Antibody variants against a Myxococcota carrier domain-containing protein

The target is a carrier domain-containing protein from Myxococcota, possibly a single domain of it: MDATSVNQALKGFITEKLLHGDGADLTDHTPLLEWEIVDSLAMVSLLTFVQKTFGVTIPDAEVSPRNFQSIEALQNLIVNVAQDRPEAADGDTNKGA

The starting antibody Fv, with its heavy and light chains each numbered sequentially: VH: EVQLVESGGGLVQPGGSLRLSCAASGFTVSDSLMHWVRQAPGKGLEWVASIWAFFGLISYADSVKGRFTISADTSKNTAYLQMNSLRAEDTAVYYCARAFRGYFDYWGQGTLVTVSS VL: DIQMTQSPSSLSASVGDRVTITCRASQSILRRLAWYQQKPGKAPKLLIYSASNLQSGVPSRFSGSRSGTDFTLTISSLQPEDFATYYCQQSFVYPYTFGQGTKVEIK

This is the structural model for those sequences.
Amino acid sequence: MDATSVNQALKGFITEKLLHGDGADLTDHTPLLEWEIVDSLAMVSLLTFVQKTFGVTIPDAEVSPRNFQSIEALQNLIVNVAQDRPEAADGDTNKGA
Amino acid sequence: EVQLVESGGGLVQPGGSLRLSCAASGFTVSDSLMHWVRQAPGKGLEWVASIWAFFGLISYADSVKGRFTISADTSKNTAYLQMNSLRAEDTAVYYCARAFRGYFDYWGQGTLVTVSS
Amino acid sequence: DIQMTQSPSSLSASVGDRVTITCRASQSILRRLAWYQQKPGKAPKLLIYSASNLQSGVPSRFSGSRSGTDFTLTISSLQPEDFATYYCQQSFVYPYTFGQGTKVEIK
Repeated sequence: MDATSVNQALKGFITEKLLHGDGADLTDHTPLLEWEIVDSLAMVSLLTFVQKTFGVTIPDAEVSPRNFQSIEALQNLIVNVAQDRPEAADGDTNKGA
Repeated sequence: EVQLVESGGGLVQPGGSLRLSCAASGFTVSDSLMHWVRQAPGKGLEWVASIWAFFGLISYADSVKGRFTISADTSKNTAYLQMNSLRAEDTAVYYCARAFRGYFDYWGQGTLVTVSS
Repeated sequence: DIQMTQSPSSLSASVGDRVTITCRASQSILRRLAWYQQKPGKAPKLLIYSASNLQSGVPSRFSGSRSGTDFTLTISSLQPEDFATYYCQQSFVYPYTFGQGTKVEIK
């Protein structure tokens, strides 16, 4: 799983769905929680997007401020979780979009 | 309709304690960043503390750190500010406010805390 | 901490006047600035968010603008209900900080 493609997909989703097209100030380090870009309702949409796009189900224990504070933190979480999954997950999740 | 109602203010001696309550309706407290902002008589506004119960995020102004504790009770849809070791400079109207992306779109009417001998 | 410096501290104006209040941040805060109106004995009311966006229910005579770290609130034609104290606030980083306020008084 390529970190650059994960980054681009996250930026696209956050800009379009959470910021309603207003992503001019969005960077890899933008404080997603402190600035309330990701709230409790948006978290559901974001986790669904991650599962459908990357075939990754983030464990409940990893749903934390540390992992969701920025695009960079979330990107690293997704890559790490994907590396811990069986090989079939990569092939099957490309079909689930 | 969104409403915030503060209570628990009053007169207290230096070193004393008070607990302020912020009862909310029209939204779920734990799903929002809730803040306390105070205003000393005739003075400007000072941010005090914030809580986002859903994420377990809490922040304090340096002037109250170690003395004040912000919390929320989801079953009562209420945020709290426990104020210990009160000082004269803590005298203020205390507002609770809901933030949206750091902008306080709803405020309570405030509760007065007076710290005096 | 980010200091927010408002000017002027007070001003006197007549109904119908154009009023301009400025707020300077001590460092870049991007567009993360709000303007509030406060009347005596009342809680503050949000007017402008994200430097220039008008809050719902706020009259269109209020507007906000940004030039670098300088932010401006403009009231295009002052009305009787606009006599109040105005505060700017940054939401870029904790602690959130307010300007010291600008009192707009009847002339």

All structures and binding effects described here are computed predictions, not measurements.

1. What happens when heavy F55L and F100Y are made in the starting design, the initial template? Predicted binding is sharply reduced. In the template, heavy Phe55 in CDR-H2 rests against target Leu33 and Met43, while heavy Phe100 in CDR-H3 only grazes target Glu36. The variant cannot be placed reliably on the target. Leucine may cover that hydrophobic patch less well than a ring, but the added hydroxyl at heavy 100 could also be responsible.

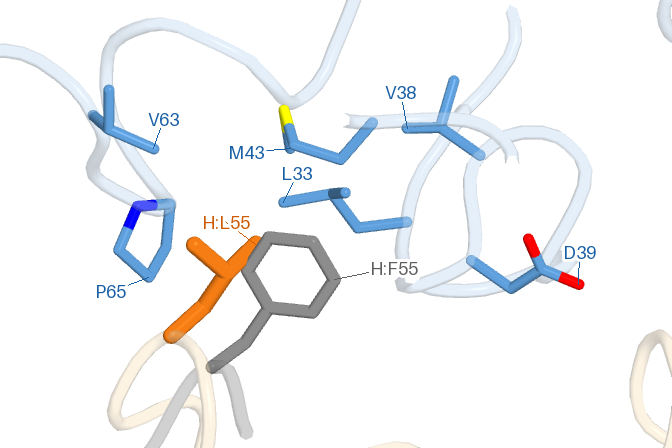
Heavy F55L near target Leu33, Met43 and Pro65, with the old side chain in gray, the new one in orange and the target's residues in blue. The close-ups each come from a single predicted structure, whose polar contacts are dashed; the text counts only contacts that most of the models share.

2. How does the template respond to heavy F54W with light Y94L? The pair is predicted to be highly damaging. Heavy Phe54 lies against target Ser40, and light Tyr94 in CDR-L3 against target Glu34. The variant has no dependable binding geometry. Tryptophan may crowd the first site, or leucine may be a poor substitute for a polar aromatic beside an acid.

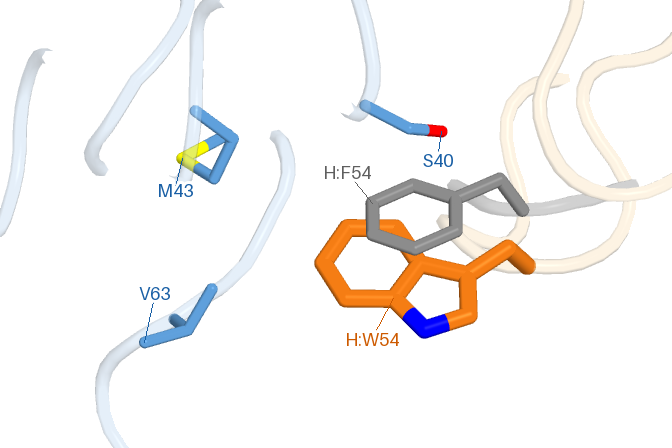
Heavy F54W with target Ser40, Met43 and Val63.

3. What is the effect of heavy G102N and light L30Y? It is computed to be strongly unfavorable. Heavy Gly102 hydrogen-bonds to target Glu36 through its backbone, and light Leu30 in CDR-L1 touches target Asp25. The model leaves the variant's placement uncertain. Where the backbone approaches the target so closely, there may be little room for a side chain, although the larger residue at light 30 is another suspect.

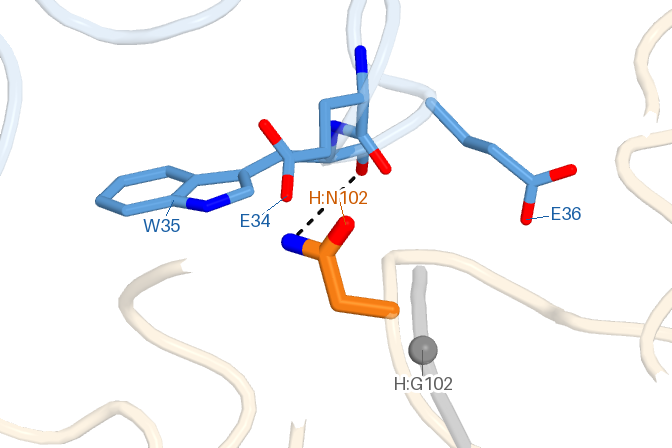
Heavy G102N with target Glu34, Trp35 and Glu36.

4. And heavy G102D together with light R32Y? Predicted binding is greatly reduced, and no trustworthy complex emerges. Aspartate would bring a negative charge to the position that bonds with target Glu36. Light Arg32 lies against target Trp35, a pairing that can offer cation–π attraction, and tyrosine removes that charge. Either edit could plausibly hurt on this acidic surface.

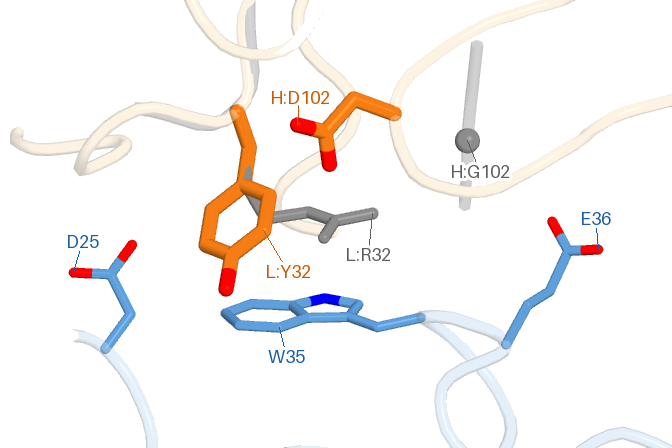
Light R32Y and heavy G102D, laid onto the template's pose, with target Asp25, Trp35 and Glu36.

5. How do heavy D31T and R101Y fare? They are predicted to be severely damaging. Heavy Asp31 in CDR-H1 only brushes target Ser40. Heavy Arg101 does more: its side chain hydrogen-bonds to the backbone of target Leu18, and it both contacts target Glu36 and bonds to it through its own backbone. With no clear docking for the variant, the loss of arginine's reach and charge is the likelier explanation, though unproven.

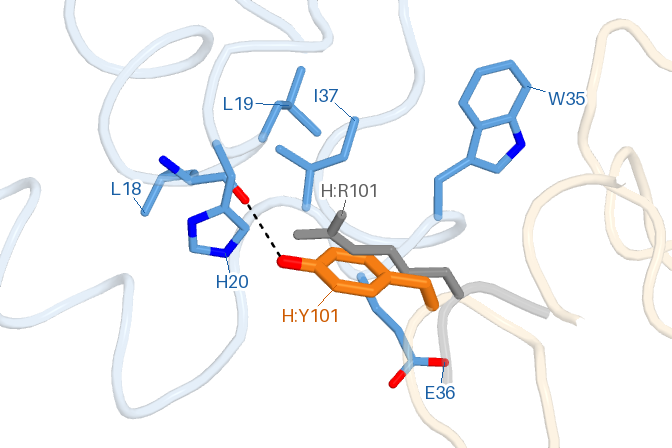
Heavy R101Y with target Leu18, Trp35 and Glu36.

6. What comes of placing phenylalanine at two sites, with light L30F and Y96F? The result is computed to be very unfavorable. Light Leu30 meets target Asp25, and light Tyr96 has only a glancing contact with target Glu34. The variant finds no convincing orientation. One edit adds bulk and the other removes a hydroxyl, but these modest contacts do not explain so large a drop.

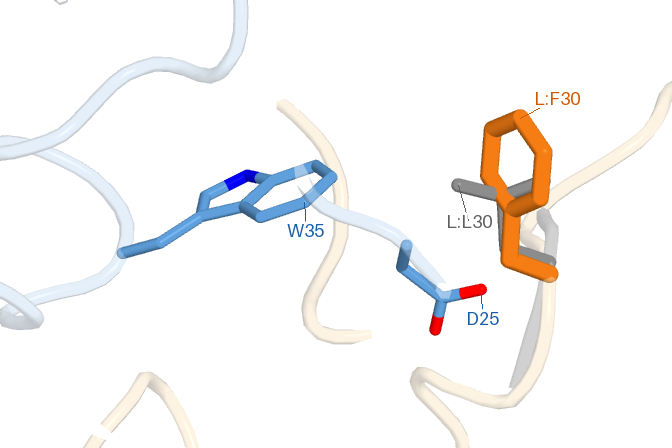
Light L30F, laid onto the template's pose, with target Asp25 and Trp35.

7. What follows from heavy D31N, heavy F100P and light L30I? Predicted binding is reduced by a wide margin, and the complex is too uncertain to interpret. In the template, the two heavy residues skim target Ser40 and Glu36, respectively, and light Leu30 touches target Asp25. Asparagine and isoleucine are conservative replacements. Proline restricts the backbone just before heavy Arg101 and Gly102, so it might distort their loop.

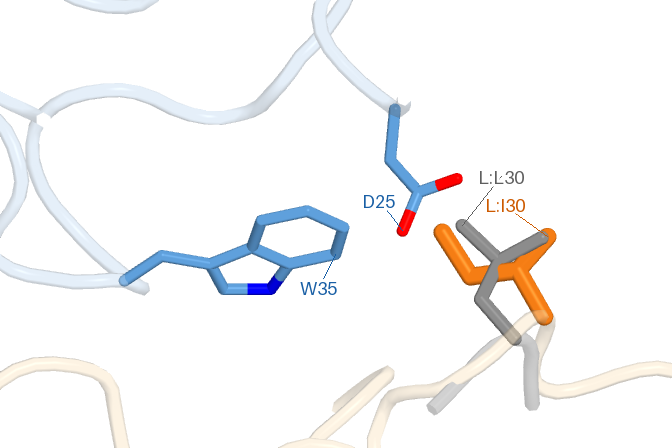
Light L30I with target Asp25 and Trp35.

8. What do heavy W52Y and light Y96W do together? Predicted binding is greatly improved, and this variant becomes the template. Heavy Trp52 in CDR-H2 presses against target Leu33, Glu36 and Asp39; tyrosine touches these only lightly, along with target Val38 and Ser40. Light Trp96 grazes target Glu34 as tyrosine did, and the backbone bond from heavy Gly102 to target Glu36 is lost. These contacts do not account for the gain. A smaller, more polar ring at heavy 52 may let the antibody settle better, but neither edit is tested alone.

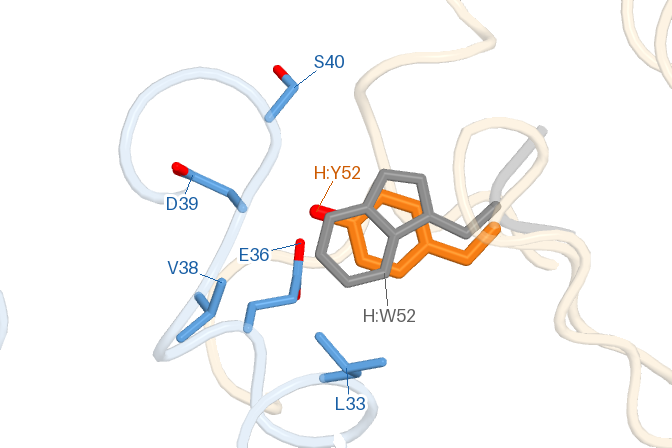
Heavy W52Y with target Leu33, Glu36, Val38, Asp39 and Ser40.

9. Do heavy S30G and light V93Q make a difference? Predicted binding is essentially unchanged, so the template is kept. Neither position holds a steady contact with the target before or after editing, which probably explains the tolerance. Neighboring heavy Asp31 stops packing against target Ser40, at no evident net cost.

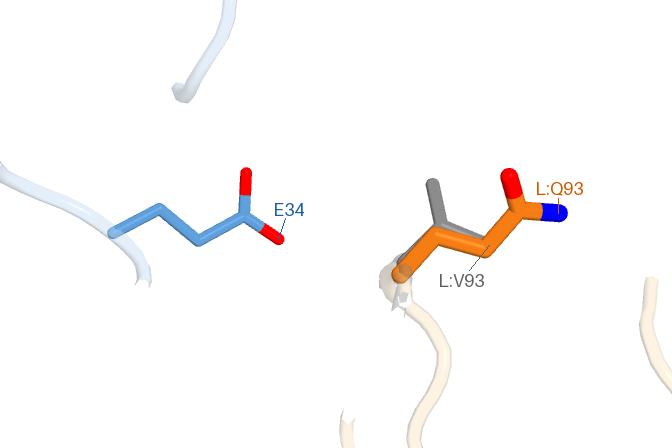
Light V93Q with target Glu34.

10. How does the combination of heavy D31L, Y52K and A99D behave? It is computed to be deeply unfavorable, with no credible bound arrangement. In the template, heavy Asp31 rests on target Ser40, heavy Tyr52 skirts the surface from target Leu33 to Ser40, and heavy Ala99 just reaches target Glu36. Leucine removes a polar partner for the serine, lysine gives up a ring, and aspartate puts an acid near an acid. Any of these could contribute.

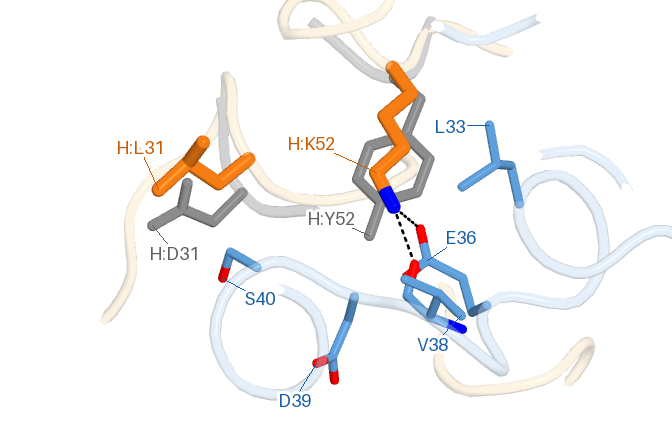
Heavy Y52K and D31L with target Leu33, Glu36, Val38, Asp39 and Ser40.

11. What if heavy D31Y and R101G are combined with light R32Q? Predicted binding is drastically reduced. The template uses heavy Arg101 to bond to the backbone of target Leu18 and Glu36, light Arg32 to cover target Trp35, and heavy Asp31 to meet target Ser40. The variant's position on the target is unresolved. Removing both arginines probably weakens attraction to the acidic surface, and tyrosine may also be too bulky at heavy 31.

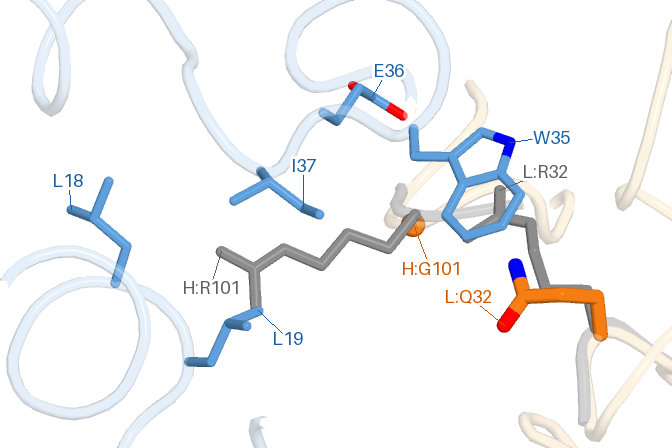
Heavy R101G and light R32Q, laid onto the template's pose, with target Leu18, Trp35 and Glu36.

12. Where do heavy F55W, heavy R101T and light L30N lead? The set is predicted to be very damaging, although its contacts can be traced. Heavy Trp55 keeps target Leu33 and Met43, leaves Asp39, reaches Ser64, Pro65 and Phe68, and bonds to the backbone of Val38. Heavy Asp31 trades packing on target Ser40 for a hydrogen bond. Heavy Thr101, however, retains only its own backbone bond to target Glu36. Light Asn30 keeps target Asp25 but loses Trp35, and light Arg31 loses its salt bridges to target Asp22 and Asp25. These losses appear to outweigh anything the larger ring adds.

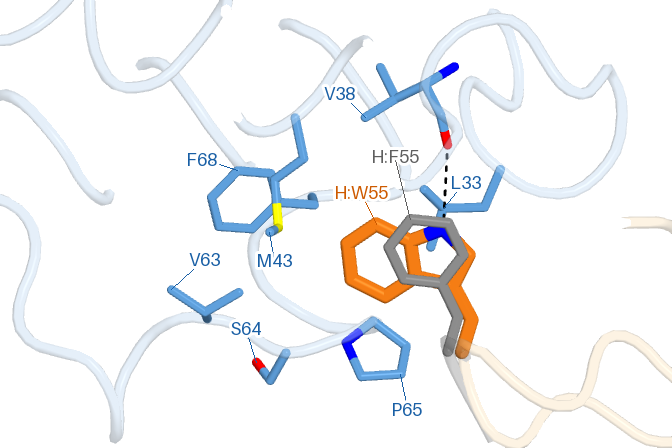
Heavy F55W with target Leu33, Val38, Met43, Ser64, Pro65 and Phe68.

13. What is the outcome of heavy D31A, Y52W and R101Y? Predicted binding is heavily reduced, and the model cannot settle on a complex. Alanine shortens the residue that meets target Ser40, tryptophan restores the starting bulk near target Asp39, and tyrosine replaces the arginine that bonds to target Leu18 and Glu36. Every variant lacking heavy Arg101 so far fares badly, which suggests that it matters, though each also carries other edits.

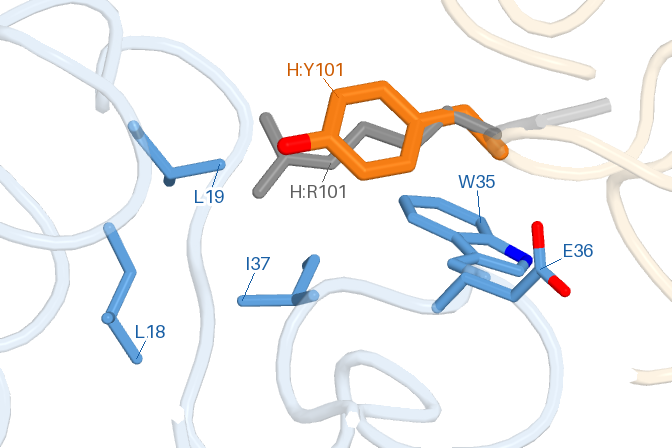
Heavy R101Y with target Leu18, Leu19, Trp35, Glu36 and Ile37.

14. How does heavy Y52F work alongside light L30Y and R32Y? The combination is computed to be markedly unfavorable, leaving the binding mode in doubt. Phenylalanine removes a hydroxyl near target Asp39 and Ser40. Light Leu30 and Arg32 both contact target Trp35 in the template, with Leu30 also touching target Asp25, and two tyrosines might crowd that spot. Both light edits appear in earlier unfavorable variants, so the hydroxyl's own value stays uncertain.

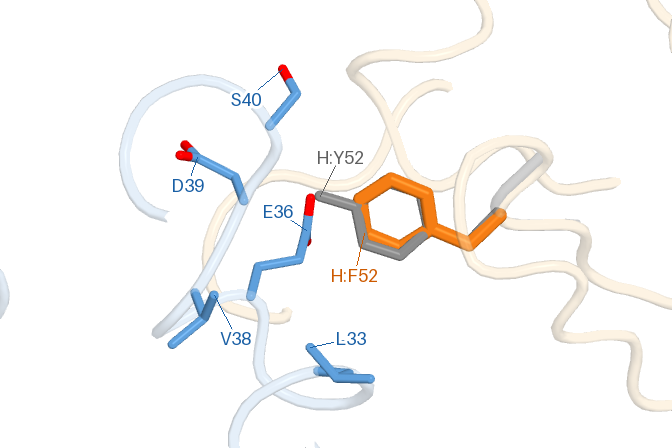
Heavy Y52F, laid onto the template's pose, with target Leu33, Glu36, Asp39 and Ser40.

15. What do heavy L33Y and D105H bring? Predicted binding is improved, and both edits enter the template. Heavy Leu33 in CDR-H1 packs only against target Glu36. Tyrosine extends across target Glu36, Val38 and Asp39 and hydrogen-bonds to the backbone of target Leu33 and Val38. New bonds also link heavy His35 to target Glu36, heavy Asp31 to target Ser40, and heavy Tyr52 to that serine's backbone. In exchange, heavy Phe54 leaves target Ser40, heavy Phe55 leaves target Asp39, and heavy Arg101 loses its backbone bond to target Glu36. Heavy 105 has no steady target contact either way, so the tyrosine is the likelier source of the gain, though removing an acid may help too.

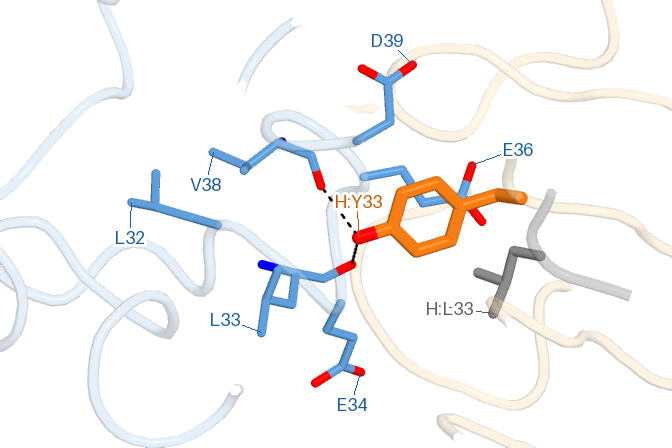
Heavy L33Y with target Leu33, Glu36, Val38 and Asp39.

16. What results from heavy F100L, heavy F104L and light V93Q? The edits are predicted to be advantageous and are carried into the template. Heavy 100 gives up faint contacts with target Glu36 and Asp39, heavy 104 stays clear of the target, and light 93 grazes target Glu34 before and after. Elsewhere, light Tyr94 gains a hydrogen bond to target Glu36, while heavy Gly102 loses a backbone bond to it that had re-formed in this template. The benefit looks indirect, perhaps a repacking of CDR-H3, and cannot be assigned to one edit.

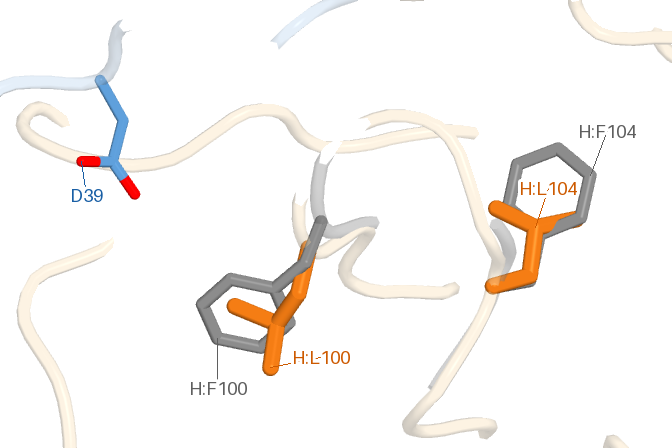
Heavy F100L and F104L with target Asp39.

17. What about light S91N and F92Y? They are predicted to be tolerated, with no clear gain, and the template stays as it is. Light Asn91 brushes target Trp35 just as serine does. Light Tyr92 keeps phenylalanine's packing and backbone hydrogen bond with that tryptophan, so the added hydroxyl seems to contribute little.

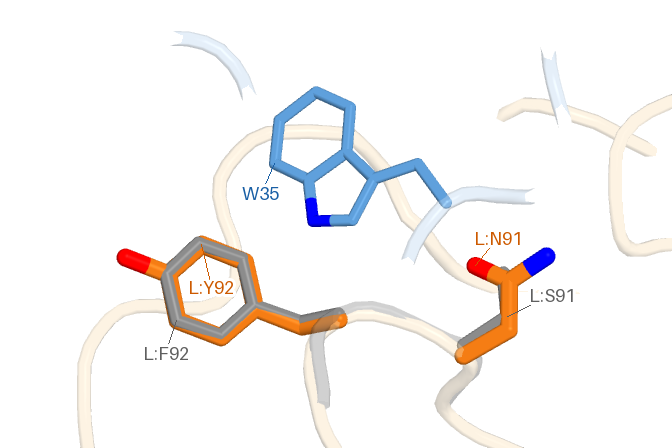
Light F92Y and S91N with target Trp35.

The best design overall is variant 16, which carries heavy L33Y, W52Y, F100L, F104L and D105H with light V93Q and Y96W. Its interface is modelled with confidence, and its predicted binding is greatly improved over the start: VH: EVQLVESGGGLVQPGGSLRLSCAASGFTVSDSYMHWVRQAPGKGLEWVASIYAFFGLISYADSVKGRFTISADTSKNTAYLQMNSLRAEDTAVYYCARALRGYLHYWGQGTLVTVSS VL: DIQMTQSPSSLSASVGDRVTITCRASQSILRRLAWYQQKPGKAPKLLIYSASNLQSGVPSRFSGSRSGTDFTLTISSLQPEDFATYYCQQSFQYPWTFGQGTKVEIK

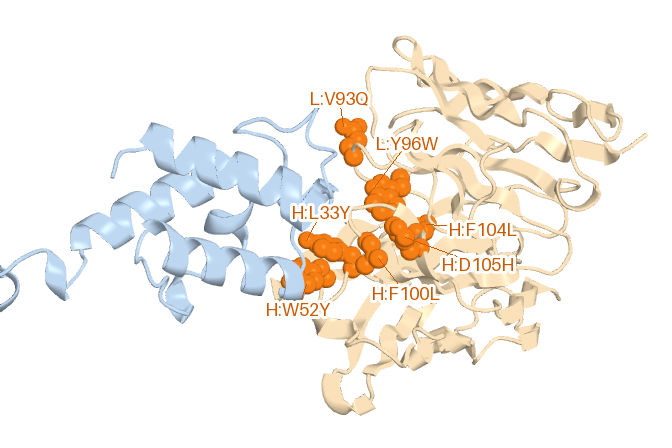
The whole final complex, with the target in pale blue, the antibody in pale orange and the side chains that differ from the start as orange spheres.

What does this target want from a binder? Along target Glu36 to Ser40, the predictions favor side chains that combine packing with hydrogen bonding. Heavy Tyr33 and Tyr52 do both, reaching the target's backbone, while heavy Asp31 holds target Ser40. Heavy His35 and light Tyr94 bond to target Glu36, and light Trp96 lies against it. The patch around target Leu33, Met43, Val63, Pro65 and Phe68 suits hydrophobic residues, here heavy Phe54, Phe55 and Leu57.

Target Trp35 is best served in these models by light Leu30, Arg32 and an aromatic ring at light 92. Target Asp22 and Asp25 favor a positive partner, light Arg31, with light Ser50 and Asn53 adding hydrogen bonds to Asp22. Heavy Arg101 also appears worth keeping, although in the final model it packs against target Leu19 and His20 instead of making its earlier bonds.

The predictions argue against removing the arginines at heavy 101 and light 32, replacing light Leu30 or heavy Gly102, and adding acids near target Glu36. Because every variant combines edits, these cautions rest on recurring patterns, and no single substitution is shown to cause a loss.